Mutating a nanobody against FeoA

The target is FeoA from Methanobacteriaceae: MTTVNDLKPGETGIVKRHKVKGSLGKHLKEMGLVNGTPIKLERVAPLGYPVEIRIQGFSLALRKEEAESIELE

The starting binder is a nanobody (VHH) of 120 residues: EVQLVESGGGLVQPGGSLTLSCAASGSIFRIYTMAWYRQAPGKKRELVAGIDDDGDTKYMDSVKGRFTISRDNAKNSVYLQMNSLRAEDTAVYYCAANIFESDYEAREYWGQGTLVTVSS

The two are predicted to dock like this:
């Protein structure tokens, strides 16, 4: 299974599905995050997390478990 | 706003020890990663040690066994215990932190730096 955690900075993946919980999960659904949406990894903090992604013109920070919960095609 | 303030730098003899401290203050929702970087003259800035909010740590190879990073979440502080110091450890040491301002928004903050000189 490939997830956001497998992207390198500058790479774009295509969202297959996500199981992100909590307020971030709700926010992603409100933004219309669906199968086929491109997601770009912008930056990675020194220990690998949080990671900054760009999606639909927005930038978001993902914790480890959140990045692992977004499956890519 | 958030500020990081380093302290503890100074002049020390080879083989000596120093403890660096960094305190974060301001409007903080949650601190995720805290780290120490260093930059010697003419060199690029390099990660020395980092610690996340679960307590997992990372060290550059040349400092493993000599430096210890720790954090005190109640004081929003990170520490670097530096032992067995060598001349090549001479650098300006910078504190950095990834601080969440909300559940999904974070920024990277940097301190002003503190000079460590290892010399006889």
């Amino acid at each position: 299974m490939t997830t956001v955690n497998d992207l390198k900075p500058g790479e774009t993946g295509i969202v297959k599905r996500h199981k992100v919980k909590g307020s971030l999960g709700k926010h992603l659904k409100e933004m219309g995050l669906v199968n086929g949406t491109p997601i770009k990894l912008e930056r990675v903090a020194p220990l690998g997390y949080p990671v900054e992604i760009r999606i639909q013109g927005f930038s978001l920070a993902l914790r480890k478990e959140e990045a692992e919960s977004i499956e890519l095609e | 706003e958030v500020q990081l303030v380093e302290s503890g730098g100074g002049l020390v003899q080879p083989g000596g020890s120093l403890t660096l401290s960094c305190a974060a203050s301001g409007s903080i929702f949650r601190i995720y990663t805290m780290a120490w970087y260093r930059q010697a003259p003419g060199k690029k800035r390099e990660l020395v040690a980092g610690i996340d909010d679960d307590g997992d740590t990372k060290y550059m190879d040349s400092v493993k066994g000599r430096f210890t990073i720790s954090r005190d979440n109640a004081k929003n502080s990170v520490y670097l215990q530096m032992n067995s110091l060598r001349a090549e450890d001479t650098a300006v040491y910078y504190c950095a932190a990834n601080i969440f301002e909300s559940d999904y928004e974070a920024r990277e903050y940097w301190g002003q730096g503190t000079l460590v000189t290892v010399s006889s």

The site centres on a FeoA loop carrying Ala45, Pro46, Leu47, Tyr49 and Pro50. Neighbouring strands contribute Arg43, Glu52, Leu60 and Ala61, and Arg63 leads into a helix bearing Lys64 and Glu65. Another helix supplies Leu24 and His27. Residues are numbered sequentially along each chain, with no antibody numbering scheme. All the structures and effects on binding described here are computed, and none is measured in a laboratory.

In the starting complex, the nanobody's Thr33 and framework residues Tyr37 and Leu47 lie against FeoA Pro46, while Asp52 and Lys58 of CDR2 meet FeoA's own Leu47. Tyr32 of CDR1 and Asn98 and Phe100 of CDR3 gather around FeoA Pro50. Further along CDR3, Asp103 forms a salt bridge with FeoA Arg63, and Tyr104 reaches the helix at FeoA Leu24.

The first mutant changes tyrosine 104 to leucine in CDR3, and it is predicted to bind worse than the starting design. The tyrosine rests against FeoA Leu24, His27 and Leu60, and its backbone hydrogen bonds to that of FeoA Ala61. With leucine the nanobody has no reliable placement, so there are no new contacts to compare. Hydrophobic character alone seems insufficient here, and the starting design remains the running best.

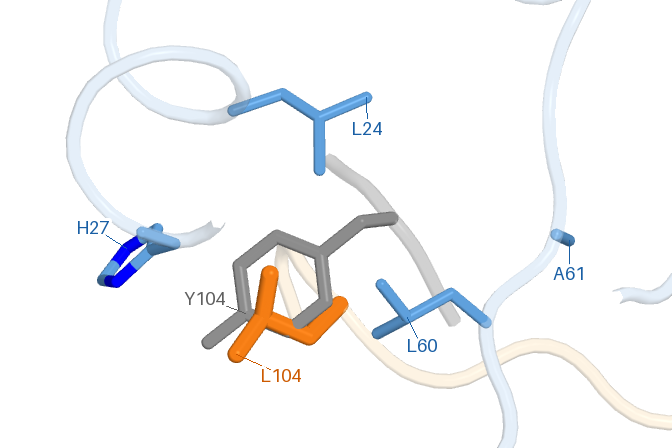
Tyrosine 104 to leucine, with the old side chain in gray, the new one in orange, and FeoA Leu24, His27, Leu60 and Ala61 in blue. Only one of the repeated predictions is pictured each time, with dashes for its possible hydrogen bonds; a bond that most other predictions lack is treated as absent in the text.

Changing asparagine 98 to glutamate, also in CDR3, gives a predicted gain. The asparagine simply lies against FeoA Pro50. Glutamate keeps that contact, extends to FeoA Ala45 and forms a salt bridge with FeoA Arg43, so its length and charge probably both help. The surrounding interface adjusts too. Binder Tyr32 gains a hydrogen bond to the backbone of FeoA Lys64, while binder Thr33 loses its bond to the backbone of FeoA Tyr49. The nanobody's Leu47 leaves FeoA Pro46 and, along with Thr33, takes over from binder Asp52 against FeoA Leu47. Glu98 is carried forward.

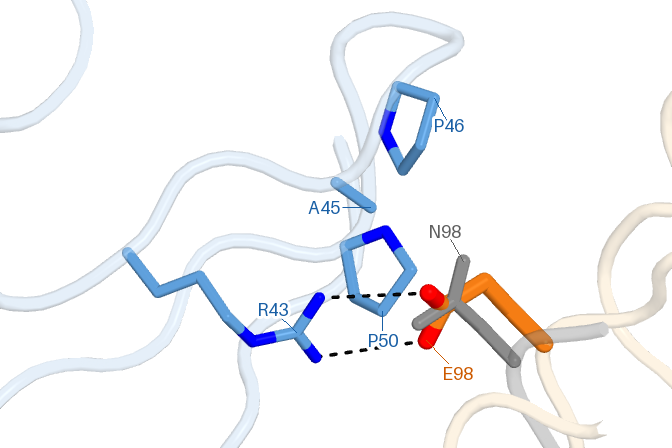
Asparagine 98 to glutamate, shown with FeoA Arg43, Ala45, Pro46 and Pro50.

Tyrosine 104 to leucine comes up again, now alongside Glu98, and is predicted to be damaging. The ring's contacts with FeoA Leu24, His27 and Leu60 once more give way to an uncertain docking. The new salt bridge apparently cannot compensate, and Tyr104 stays.

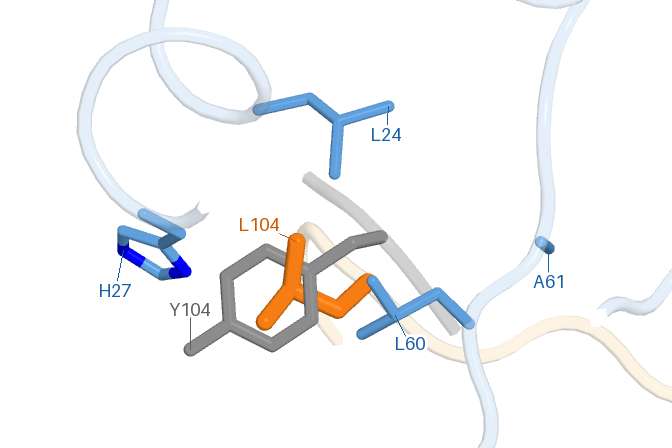
Tyrosine 104 to leucine in the Glu98 background, beside FeoA Leu24, His27, Leu60 and Ala61.

The next mutant takes aspartate 103 to glutamate and is predicted to bind worse. In the running best, this CDR3 aspartate hydrogen bonds to FeoA Ser23 and, through its backbone, to FeoA Arg63. Glutamate carries the same charge one methylene further out, which may not fit the local geometry, though the mutant complex is too uncertain to show this. The mutation is dropped.

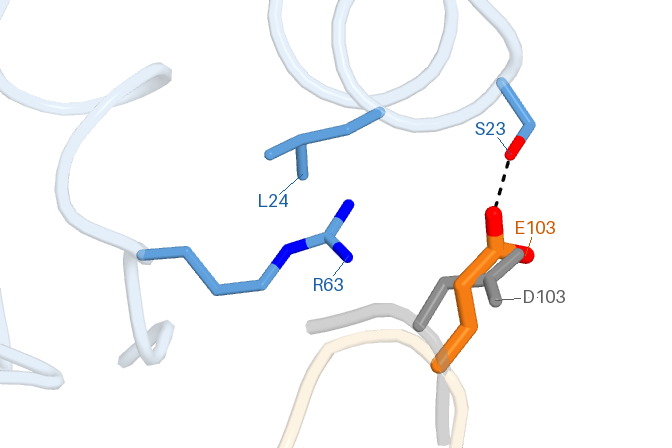
Aspartate 103 to glutamate, with FeoA Ser23, Leu24 and Arg63.

Three CDR3 mutations then come together: serine 102 to lysine, aspartate 103 to glycine and glutamate 108 to aspartate. The result is a large predicted loss. Ser102 only grazes FeoA Arg63, as Glu108 does FeoA Pro46, whereas Asp103 makes the hydrogen bonds just described. A lysine near FeoA Arg63 could be repelled, and glycine removes the side chain that meets FeoA Ser23. No dependable complex emerges, however, and the blame cannot be divided. None of the three is kept.

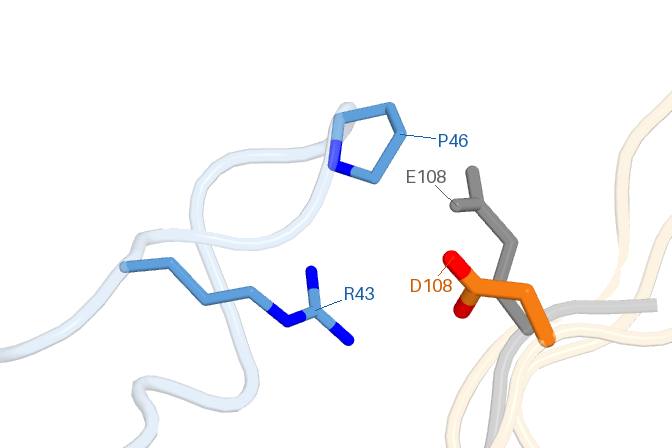
Glutamate 108 to aspartate, with FeoA Arg43 and Pro46.

Pairing methionine 34 to isoleucine in CDR1 with phenylalanine 100 to isoleucine in CDR3 is predicted to be damaging. Met34 hardly reaches FeoA Leu47, but the Phe100 ring covers FeoA Pro50, Ala61 and Arg63. That makes the missing ring the likelier cause, although the mutant has no settled binding mode and an effect from position 34 cannot be excluded. The running best is unchanged.

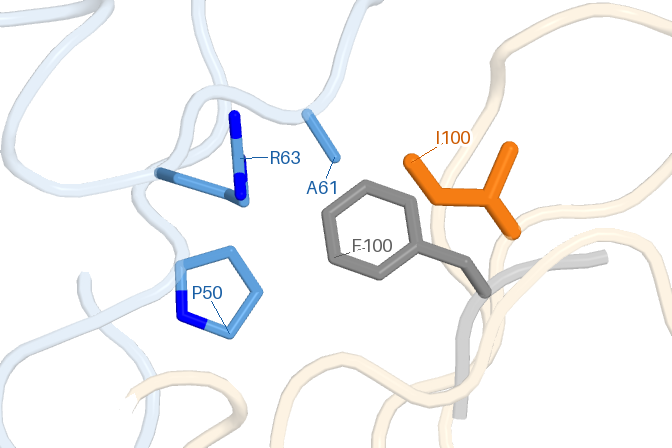
Phenylalanine 100 to isoleucine, with FeoA Pro50, Ala61 and Arg63.

With phenylalanine 100 to glutamine alone, the nanobody is predicted to bind far worse. FeoA's Pro50, Ala61 and the long side chain of Arg63 offer a surface well suited to a flat, nonpolar ring. A flexible amide is presumably a poor substitute, and the mutant cannot be placed with confidence. Taken with the isoleucine mutant, this suggests that the ring's shape matters as well as its hydrophobicity. Phe100 is retained.

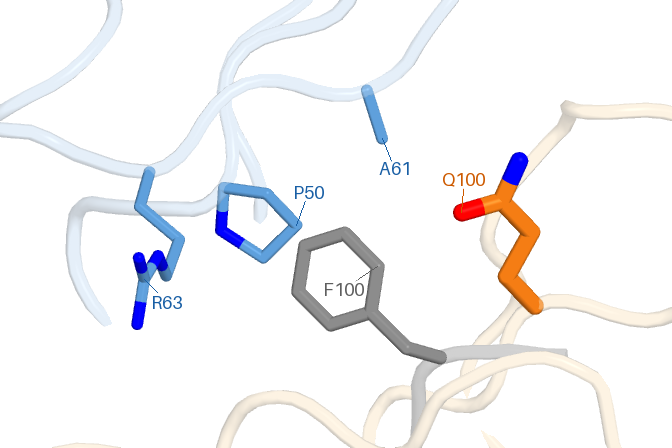
Phenylalanine 100 to glutamine, beside FeoA Pro50, Ala61 and Arg63.

The following mutant combines threonine 33 to valine in CDR1 with aspartate 54 to lysine in CDR2, and is predicted to be advantageous. Valine replaces the threonine hydroxyl with a methyl, keeping the contact with FeoA Leu47 and adding FeoA Tyr49. Asp54 has no consistent partner, whereas the longer, positive lysine forms a salt bridge with FeoA Glu65. Nearby, binder Asp52 now lies against FeoA Tyr49 and hydrogen bonds to it, and binder Lys58 settles on FeoA Leu47. Both mutations make chemical sense, but their contributions cannot be separated. Both enter the running best.

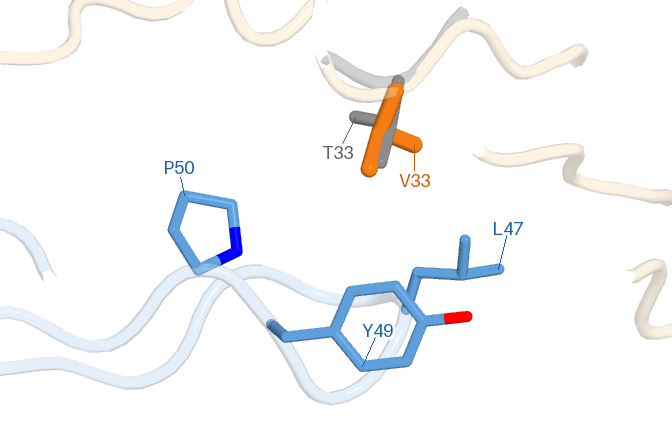
Threonine 33 to valine, with FeoA Leu47, Tyr49 and Pro50.

Glutamate 98 to valine together with aspartate 103 to glycine brings a predicted loss. In the current model Glu98 touches FeoA Ala45 and Pro50, and the shorter valine reaches only Pro50. Glycine gives up the hydrogen bond to FeoA Ser23 and merely brushes that residue and FeoA Arg63. Either change could be responsible, as could removing negative charge from a CDR3 that faces target arginines. Both acidic residues stay.

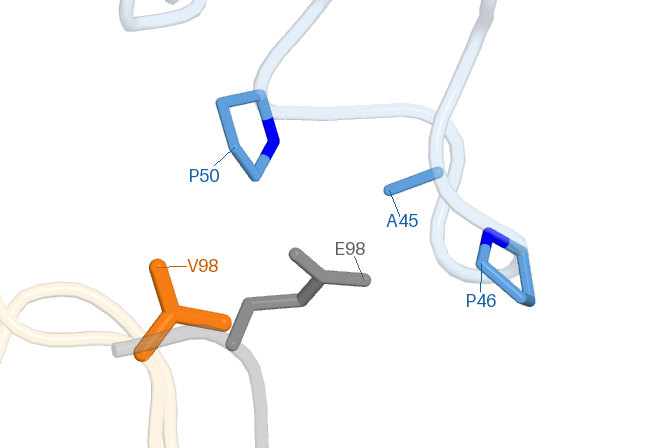
Glutamate 98 to valine, with FeoA Ala45, Pro46 and Pro50.

Next come phenylalanine 29 to serine and arginine 30 to serine in CDR1, along with tyrosine 104 to valine in CDR3. This mutant is predicted to bind better. Position 29 has no steady contact before or after. Arg30 sits close to FeoA Arg63, so serine probably relieves a repulsion without making a contact itself. Val104 keeps the backbone hydrogen bond to FeoA Ala61 and the packing against FeoA Leu60, but in this model it lets go of FeoA Leu24 and His27. Binder Asp103 takes these up, touching Leu24 and switching its hydrogen bond from FeoA Ser23 to His27, while binder Glu98 slips off FeoA Ala45.

Why valine fares differently from leucine is uncertain. Its compact, beta-branched shape may suit the extended backbone that pairs with FeoA's strand, or the CDR1 mutations may supply the whole gain. All three are carried forward.

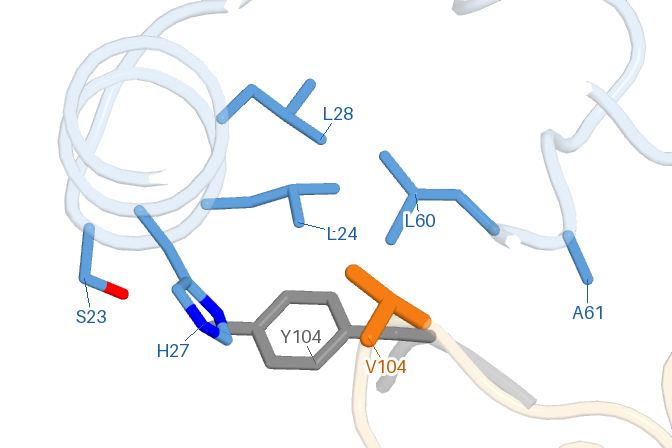
Tyrosine 104 to valine, with FeoA Ser23, Leu24, His27, Leu28, Leu60 and Ala61.

Changing aspartate 52 to asparagine in CDR2 is predicted to be severely damaging. The aspartate both packs against FeoA Tyr49 and hydrogen bonds to it. Asparagine does neither, leaving just a glancing contact with FeoA Leu47. The two side chains are almost the same size, so the likely difference is that a carboxylate is the stronger acceptor for a tyrosine hydroxyl. Further away, binder Asp103 leaves FeoA Leu24 and His27 and returns to Ser23. The running best keeps Asp52.

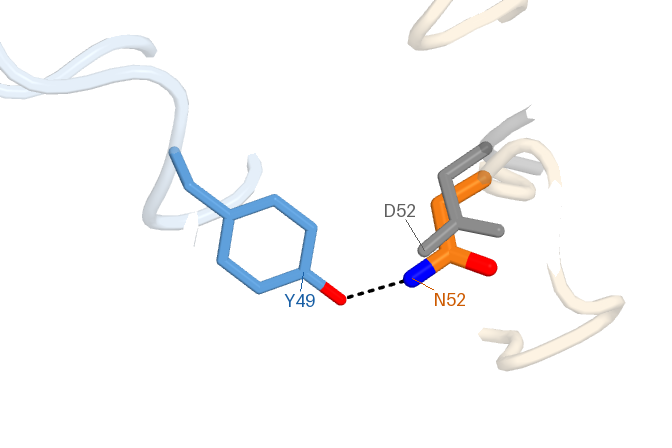
Aspartate 52 to asparagine, beside FeoA Tyr49.

Alanine 106 to valine in CDR3 yields a predicted gain. Alanine scarcely reaches FeoA Pro50 and Ala61, while valine sits against both and also meets FeoA Glu52. The extra methyl groups appear to fill spare room beside the patch that binder Phe100 covers. Binder Glu108 also acquires a salt bridge with FeoA Arg43, which may be part of the benefit. Val106 joins the running best.

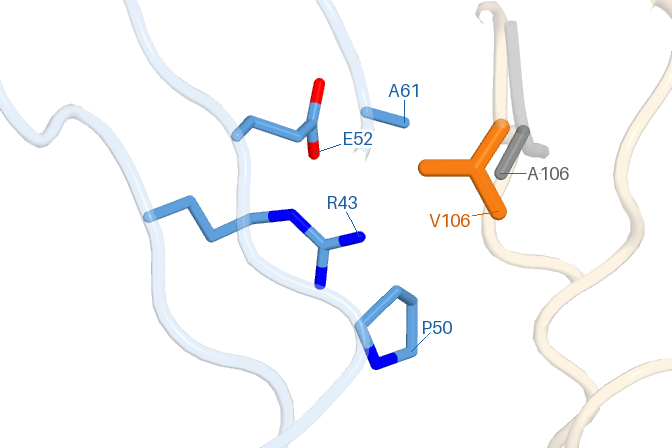
Alanine 106 to valine, with FeoA Arg43, Pro50, Glu52 and Ala61.

Lysine 58 to arginine in CDR2 is predicted to be tolerated, with binding about the same. Either residue hydrogen bonds to the backbone of FeoA Pro46 and lies along FeoA Leu47. A long side chain ending in a positively charged donor seems to serve in both forms, and Lys58 stays.

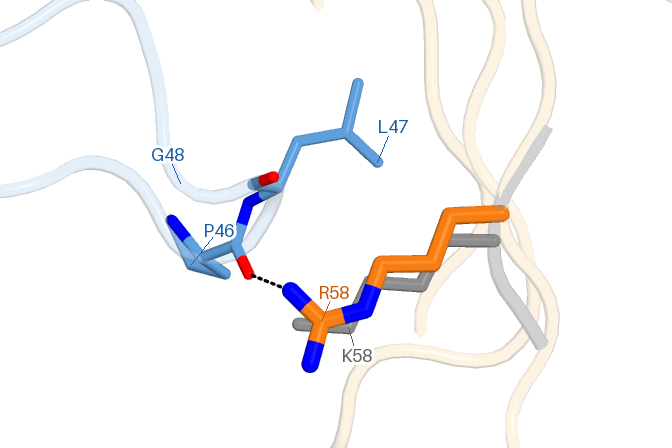
Lysine 58 to arginine, with FeoA Pro46, Leu47 and Gly48.

A mutant with valine 104 to isoleucine and glutamate 108 to aspartate is predicted to bind worse. Isoleucine preserves the backbone bond to FeoA Ala61 and the contact with Leu60, while trading FeoA His27 for Met31. The shorter aspartate no longer makes the salt bridge to FeoA Arg43, and binder Val106 loses touch with FeoA Glu52. The broken salt bridge is a plausible cause, but added bulk at 104 may contribute. Neither mutation is kept.

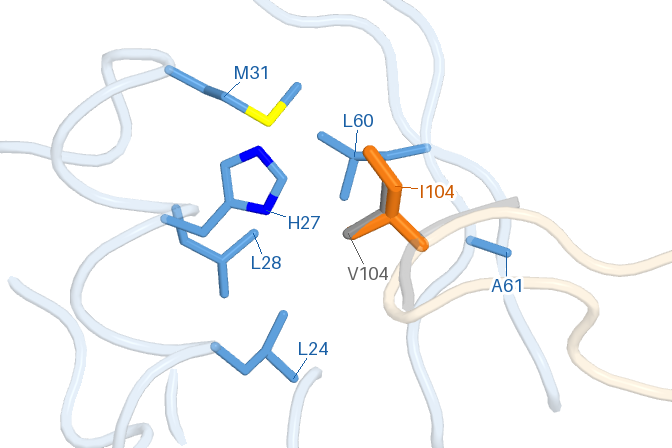
Valine 104 to isoleucine, with FeoA Leu24, His27, Leu28, Met31, Leu60 and Ala61.

Mutating glycine 50 to tyrosine in CDR2 produces a large predicted loss. The glycine is only just in contact with FeoA Leu47, and with tyrosine no convincing complex forms. Since binder Val33, Leu47 and Lys58 all meet that target leucine, the absence of a side chain at 50 may be what leaves room for it. The glycine is retained.

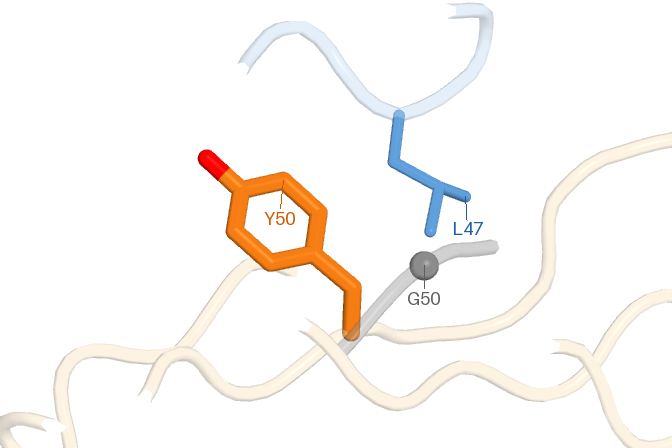
Glycine 50 to tyrosine, beside FeoA Leu47.

With glycine 50 to leucine, the nanobody is predicted to bind far worse. The light contact with FeoA Leu47 again gives way to an unresolved binding mode. An aliphatic side chain fails as the aromatic one does, which points to crowding, although a need for glycine's backbone freedom would also fit. Gly50 stays.

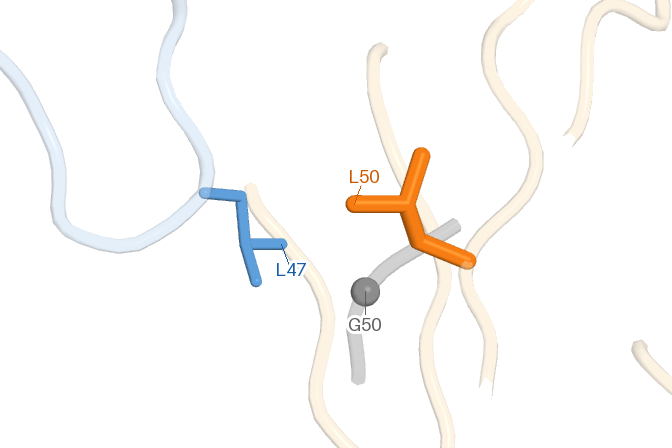
Glycine 50 to leucine, beside FeoA Leu47.

The best design overall is therefore the one that gained Val106, and it is predicted to bind far better than the start, with moderate confidence in the modelled interface. Its new residues are Ser29, Ser30, Val33, Lys54, Glu98, Val104 and Val106.

Its sequence is: EVQLVESGGGLVQPGGSLTLSCAASGSISSIYVMAWYRQAPGKKRELVAGIDDKGDTKYMDSVKGRFTISRDNAKNSVYLQMNSLRAEDTAVYYCAAEIFESDVEVREYWGQGTLVTVSS

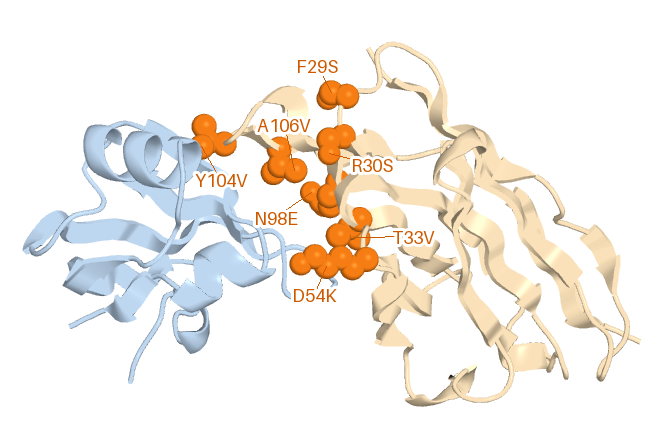
The whole final complex, with FeoA in pale blue, the nanobody in pale orange and the side chains that differ from the start as orange spheres.

Against this face of FeoA, the predictions favor close nonpolar packing around the target loop from Pro46 to Pro50. The binder supplies it with an aromatic ring at 100 and valines at 33 and 106, supported by Tyr32, Tyr37 and Leu47, which are never varied here. Binder position 104 pairs its backbone with FeoA Ala61, and a compact valine serves there, at least alongside the CDR1 serines.

Around that core, the predictions favor polar side chains of matching charge and reach: aspartate at 52 for FeoA Tyr49, aspartate at 103 near FeoA Ser23 and Leu24, glutamates at 98 and 108 for FeoA Arg43, lysine at 54 for FeoA Glu65, and lysine or arginine at 58 for the backbone of FeoA Pro46. They argue against a binder with bulk at 50, an amide at 52 or 100, glutamate at 103 or leucine at 104. More tentatively, since the evidence comes from combined mutations, they also disfavor glycine at 103, shorter side chains at 98 and 108, and positive charge beside FeoA Arg63.